# Designing a minibinder against a Caenorhabditis globin domain-containing protein

The target is a globin domain-containing protein from Caenorhabditis, possibly a single domain of it. Its binding site is mostly helical, with nonpolar side chains bordered by polar and charged ones.

Target sequence: MIQKSLQDFLTVPKTEEKIRQLVALATEVPLKDVGITFSWKEVLDEQQQEEFNIFIANVLTSYFKVNTKPCDIEELEYFWEIVNRITCNH

Starting binder, 88 residues: SDERLREVVINLAEGVIDKDKEAQEEALRVYREMLESGEVGNVIDLIIFFEGVQEAARRKGVTSKRAKLKIANSAYSQMVRVRNEVNQ

The binder meets the site mainly through helices 3 and 4. All structures and binding changes here are computer predictions, not measurements. Each trial makes one replacement in the parent sequence, the best design up to that point, and is compared with it.

## Helix 3 of the binder

Q: What happens with tryptophan in place of the binder's Gln54?

A: Predicted binding is weaker, so Gln54 stays. Glutamine only grazes the target's Leu25, whereas tryptophan rests against the target's Glu28 and hydrogen-bonds to it. However, the binder's Leu46 loses the target's Leu22, and its Leu69 loses the target's Phe52. The new polar contact may not repay that nonpolar packing.

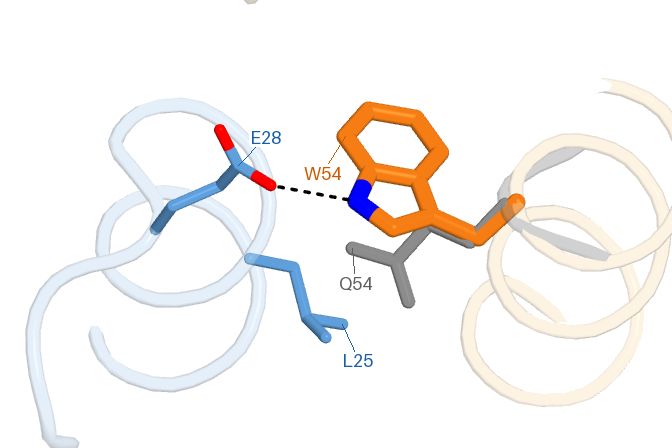
Tryptophan (orange, new) in place of Gln54 (gray, old), with target residues Leu25 and Glu28 in blue. Here and below, any dashes link polar atoms that lie close in one sampled model; the description keeps to bonds found in a majority of the models.

Q: How does tryptophan in place of the binder's Leu46 fare?

A: It ranks far lower and is dropped. Leucine fits among the target's Leu22, Val59 and Tyr63. With tryptophan the complex has no reliable predicted arrangement, so its contacts cannot be read. The double ring is plausibly too large for this space.

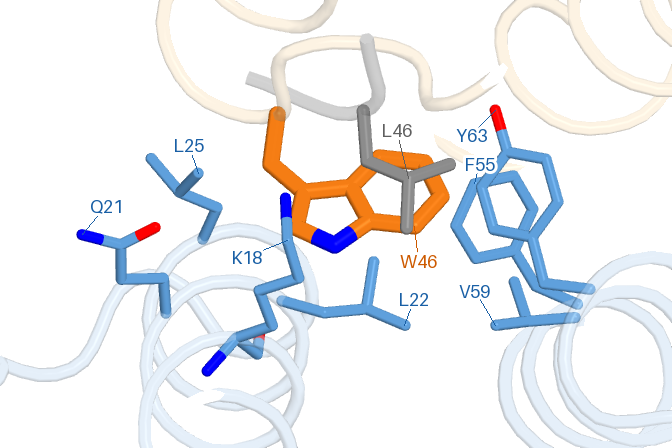
Tryptophan in place of Leu46, with target residues including Leu22, Val59 and Tyr63.

Q: What does serine in place of the binder's Ile47 do?

A: Predicted binding is much weaker, and the parent sequence is kept. Isoleucine lies against the target's Gln21, while serine hydrogen-bonds to it instead. A small hydroxyl side chain, which water can satisfy equally well, is probably a poor substitute for isoleucine's nonpolar bulk.

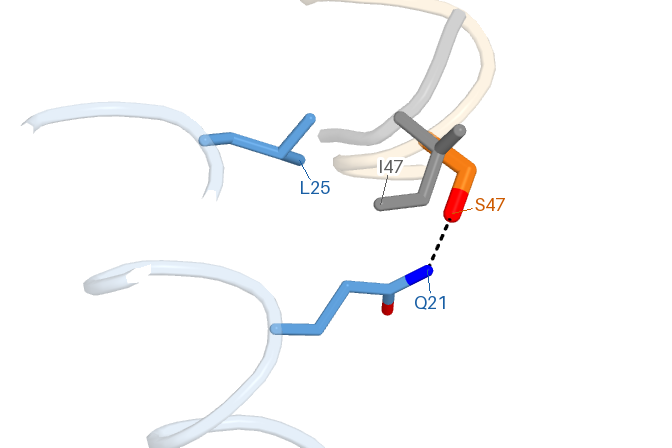
Serine in place of Ile47, with the target's Gln21 and Leu25.

## Helix 4 beside the target's Gln47, Gln48 and Glu51

Q: What follows from alanine in place of the binder's Lys70?

A: The design ranks lower, so lysine remains. Its long, positive side chain lies against the target's negative Glu51, which alanine hardly reaches. The binder's Ala72 also loses the target's Phe55. Reach toward the glutamate seems to matter.

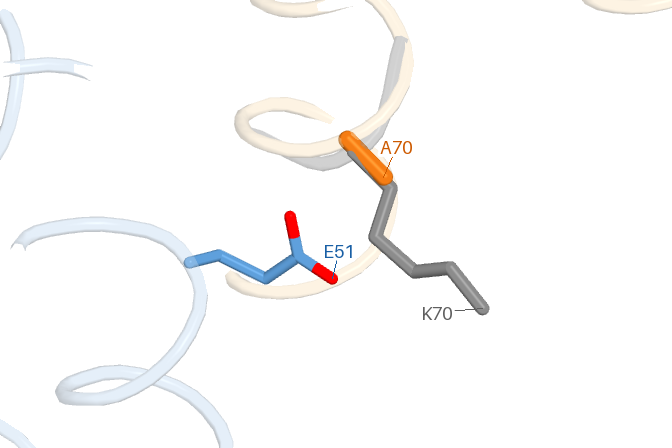
Alanine in place of Lys70, with the target's Glu51.

Q: How does serine in place of the binder's Arg66 compare?

A: Predicted binding is weaker, and serine is discarded. Arginine touches the target's Gln47 and Gln48 and hydrogen-bonds to Gln47. Serine touches both but lacks the bond, and the binder's Leu46 loses the target's Leu22. The missing bond or the smaller surface could be responsible.

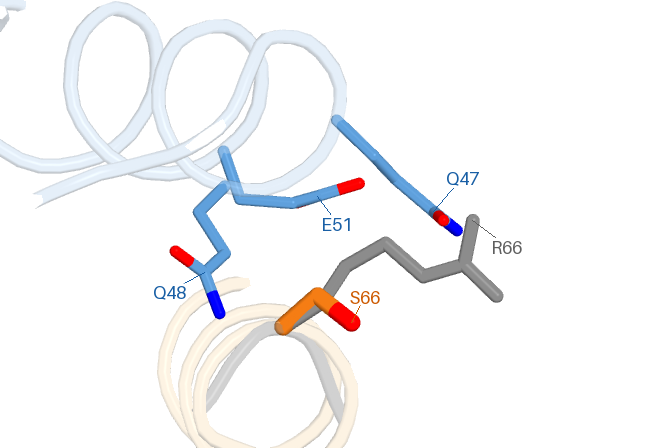
Serine in place of Arg66, with the target's Gln47, Gln48 and Glu51.

Q: What about tyrosine in place of the binder's Arg66?

A: This design ranks higher and becomes the parent sequence. Tyrosine also lacks the hydrogen bond, but its ring spans the target's Gln47, Gln48 and Glu51. The binder's Leu69 trades the target's Phe52 for Gln48, and its Ala72 loses the target's Phe55. Taken with serine, this suggests that broad coverage matters more here than the bond or the positive charge.

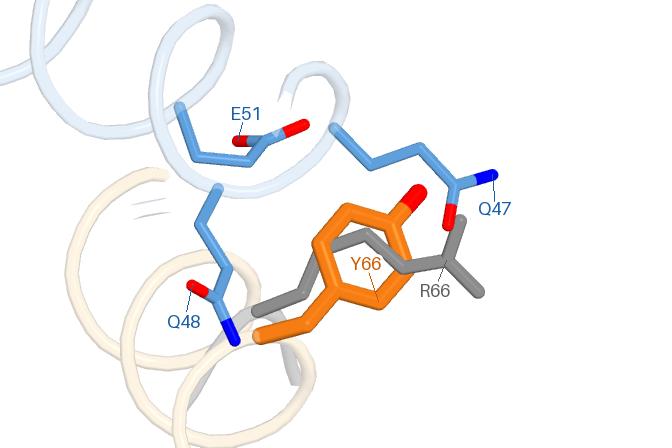
Tyrosine in place of Arg66, with the target's Gln47, Gln48 and Glu51.

## Around the target's Phe55

Q: What is the effect of lysine in place of the binder's Asn73?

A: Predicted binding is far weaker, so asparagine stays. It hydrogen-bonds to the target's backbone at Glu51 and Phe55 and to the Glu51 side chain, and rests on the target's Ile54 and Phe55. Lysine yields no dependable model of the complex. Although its charge complements glutamate, it probably cannot reproduce the short amide's close fit.

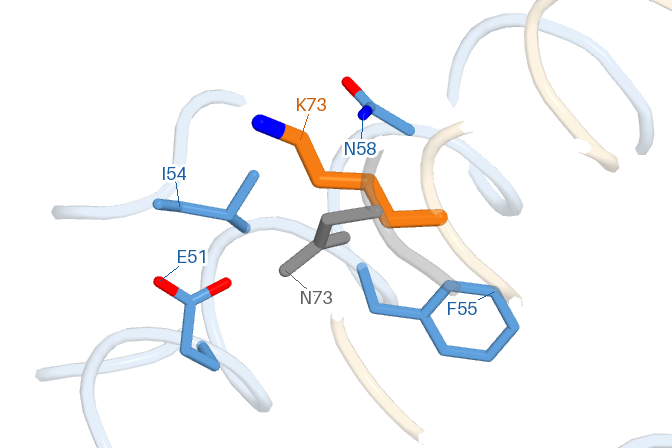
Lysine in place of Asn73, with the target's Glu51, Ile54, Phe55 and Asn58.

Q: And threonine in place of the binder's Asn73?

A: It ranks far lower and is set aside. Threonine keeps a hydrogen bond to the target's Glu51 but loses the backbone bonds and the packing. The binder's Ala72 regains the target's Phe55, while binder residues Phe50, Lys65 and Leu69 lose the target's Leu22, Thr27 and Gln48, respectively. Both replacements point to a need for asparagine's particular geometry, since an amide can both donate and accept hydrogen bonds.

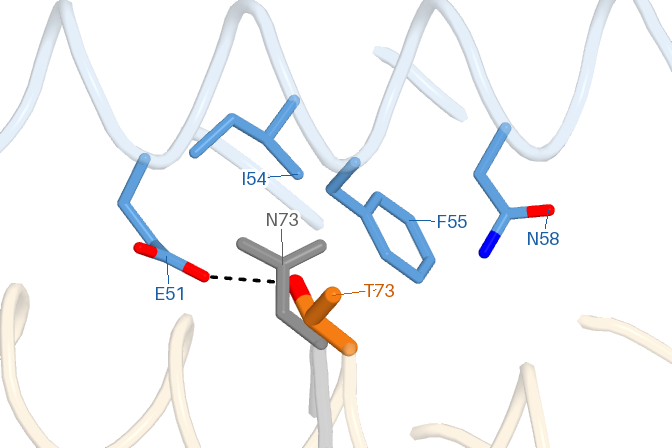
Threonine in place of Asn73, with the target's Glu51, Ile54, Phe55 and Asn58.

Q: How does the design respond to tryptophan in place of Phe49, on the binder's helix 3?

A: Predicted binding is much weaker, and Phe49 is retained. Phenylalanine sits against the target's Phe55, and tryptophan additionally reaches Val59. The binder's Leu69 and Tyr76 gain packing on the target's Phe55 and Ser62, respectively. Yet binder residues Leu46, Phe50 and Leu69 lose the target's Val59, Leu22 and Gln48, in that order. The larger ring appears to displace its neighbours.

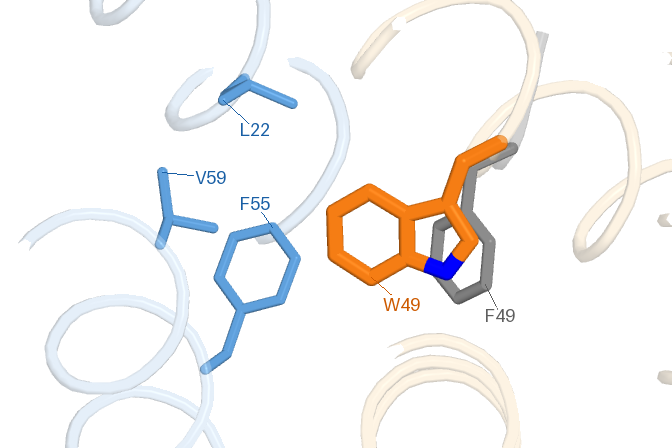
Tryptophan in place of Phe49, with the target's Leu22, Phe55 and Val59.

Q: What comes of isoleucine in place of the binder's Phe49?

A: The design ranks far lower, leaving the parent sequence unchanged. Isoleucine makes no consistent contact with the target. The binder's Leu69 picks up the target's Phe55, but the binder's Phe50 loses the target's Leu22, and its Lys65 and Leu69 both lose the target's Gln48. With tryptophan seemingly too big and isoleucine too short, a single aromatic ring looks the best fit.

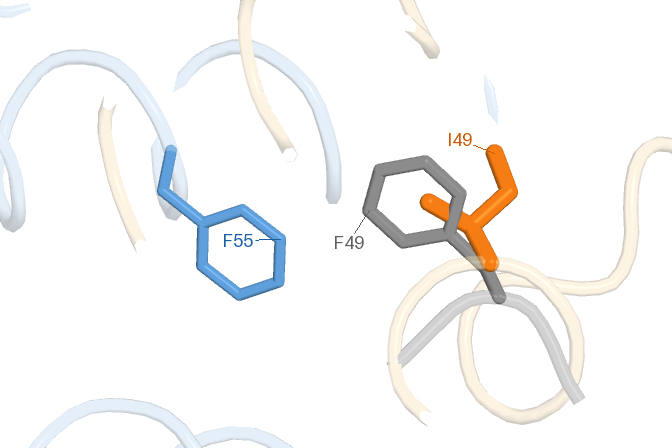
Isoleucine in place of Phe49, with the target's Phe55.

## The two ends of the helix 4 contact

Q: What does isoleucine in place of the binder's Val80 bring?

A: Predicted binding is essentially unchanged, and valine stays. Both branched side chains touch the target's Ser62, so the extra carbon finds no new partner. The binder's Ser77 loses a hydrogen bond to the target's Asn58 at no evident cost.

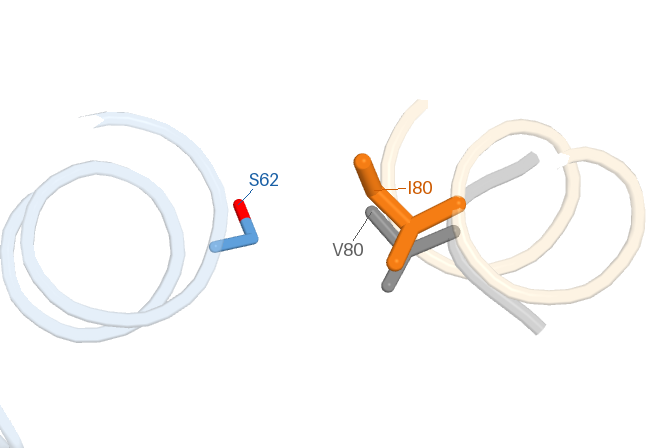
Isoleucine in place of Val80, with the target's Ser62.

Q: How does isoleucine in place of the binder's Lys65 rank?

A: It ranks higher and is carried forward. Lysine touches the target's Thr27, Glu28 and Gln48 and hydrogen-bonds to the Thr27 backbone. Isoleucine gives up Thr27, keeps the other two and reaches the target's Leu44, a natural partner for a nonpolar side chain.

On helix 3, the binder's Ile47 and Glu51 now meet the target's Leu25, and the binder's Gln54 hydrogen-bonds to that leucine's backbone. The binder's Leu69 loses the target's Gln48, and its Ser77 loses the bond to the target's Asn58. The benefit may come partly from closer seating of helix 3.

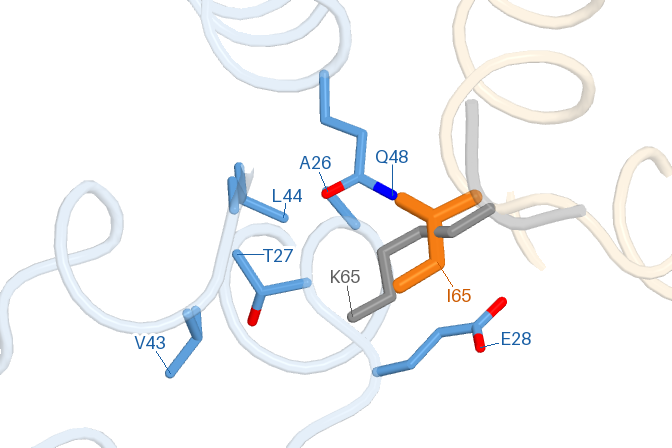
Isoleucine in place of Lys65, with target residues including Thr27, Glu28, Leu44 and Gln48.

## Around the target's Leu25

Q: What results from tyrosine in place of Phe50, on the binder's helix 3?

A: Predicted binding is stronger, making this the new parent sequence. Either ring contacts the target's Leu22, Leu25, Ala26 and Phe55, and the binder's Leu69 now also meets the target's Phe55. No hydrogen bond to the target appears for the added hydroxyl, so the contacts explain the gain only in part.

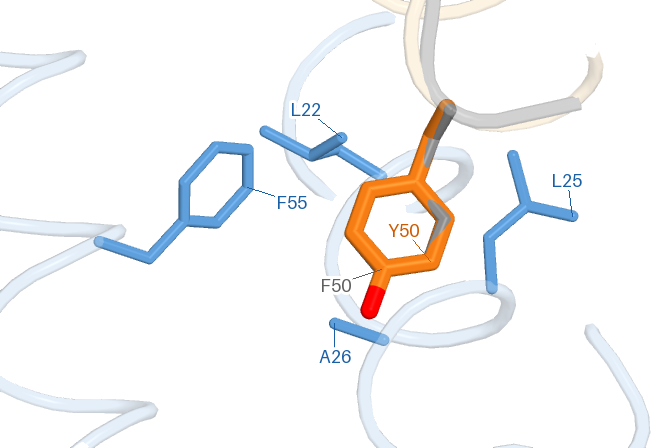
Tyrosine in place of Phe50, with the target's Leu22, Leu25, Ala26 and Phe55.

Q: Where does tyrosine in place of the binder's Glu51 leave the design?

A: It ranks about level, so glutamate is kept. Both side chains lie against the target's Leu25, and with tyrosine the binder's Gln54 loses its bond to the Leu25 backbone. This position seems tolerant of quite different chemistry.

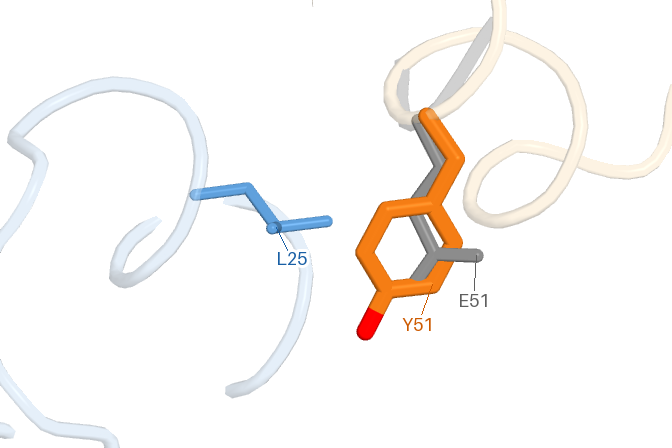
Tyrosine in place of the binder's Glu51, with the target's Leu25.

Q: What happens with leucine in place of the binder's Tyr50?

A: Predicted binding is weaker, and tyrosine remains. Leucine keeps the target's Leu22, Leu25 and Phe55 but misses Ala26. Binder residues Ile47, Glu51 and Leu69 also lose the target's Leu22, Leu25 and Phe55, respectively. An aromatic ring probably fills this broad patch more completely.

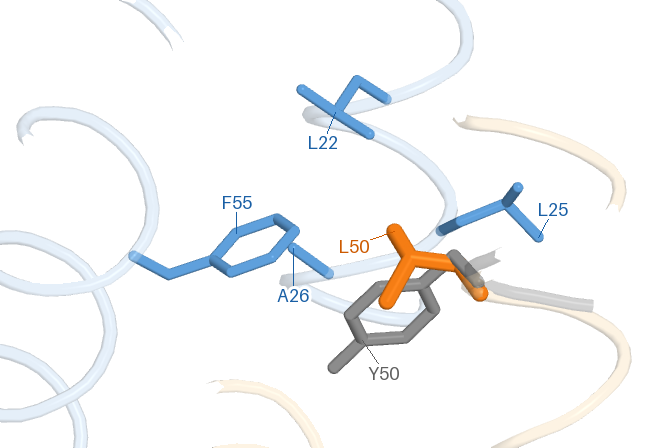
Leucine in place of Tyr50, with the target's Leu22, Leu25, Ala26 and Phe55.

## Opposite the target's Glu51

Q: How does histidine in place of the binder's Lys70 fare?

A: The ranking hardly moves, and lysine stays. Histidine preserves the packing against the target's Glu51 and adds a hydrogen bond to it. Together with alanine, this suggests that reaching the glutamate helps, while the extra bond adds little.

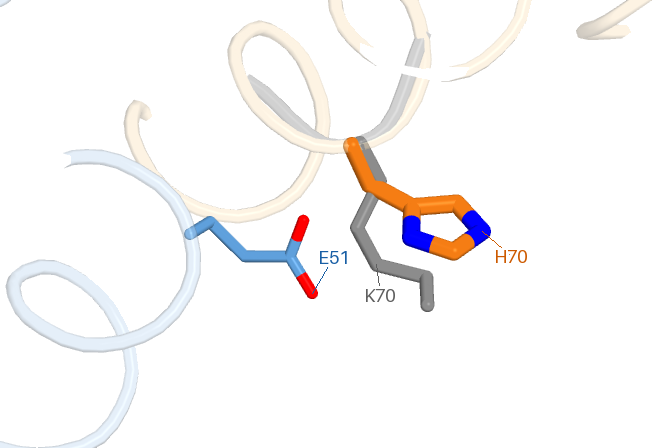
Histidine in place of Lys70, with the target's Glu51.

## What this target wants from a binder

The best design carries tyrosine in place of Arg66, isoleucine in place of Lys65 and tyrosine in place of Phe50. It ranks far higher than the starting binder, and its interface is predicted with confidence.

Final sequence: SDERLREVVINLAEGVIDKDKEAQEEALRVYREMLESGEVGNVIDLIIFYEGVQEAARRKGVTSIYAKLKIANSAYSQMVRVRNEVNQ

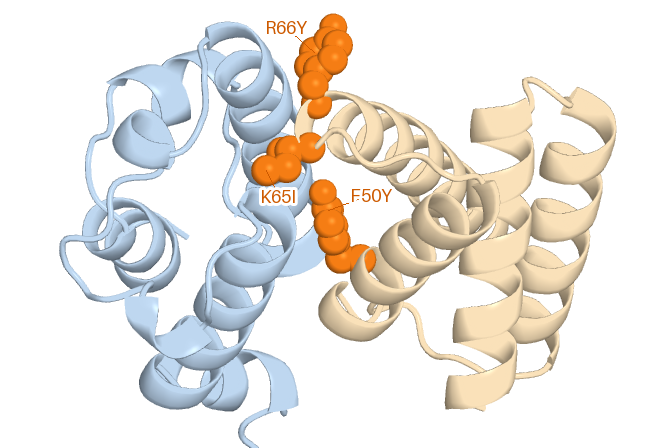
The final complex, with the target in pale blue, the binder in pale orange and the replaced side chains as orange spheres.

On the binder's helix 3, the predictions favor closely fitted side chains over the target's Leu22, Leu25, Phe55 and Val59: leucine at 46, nonpolar bulk at 47, phenylalanine at 49 and an aromatic ring, preferably tyrosine, at 50.

On helix 4, they favor asparagine at 73 for its bonds to the target's backbone, isoleucine over lysine at 65, a broad ring at 66, and a side chain at 70 that reaches the target's Glu51. Binder positions 51 and 80 tolerate the alternatives tried. The binder's Leu69 and Tyr76 contact the target's Phe55, and its Asp45 and Lys68 form salt bridges with the target's Lys18 and Glu28, though none of these four is tested.

The predictions argue against tryptophan at binder positions 46, 49 and 54, against the smaller side chains tried at 47, 49, 50, 66 and 70, and against lysine or threonine at 73. They also give little reason to trade well-fitted packing for an extra hydrogen bond.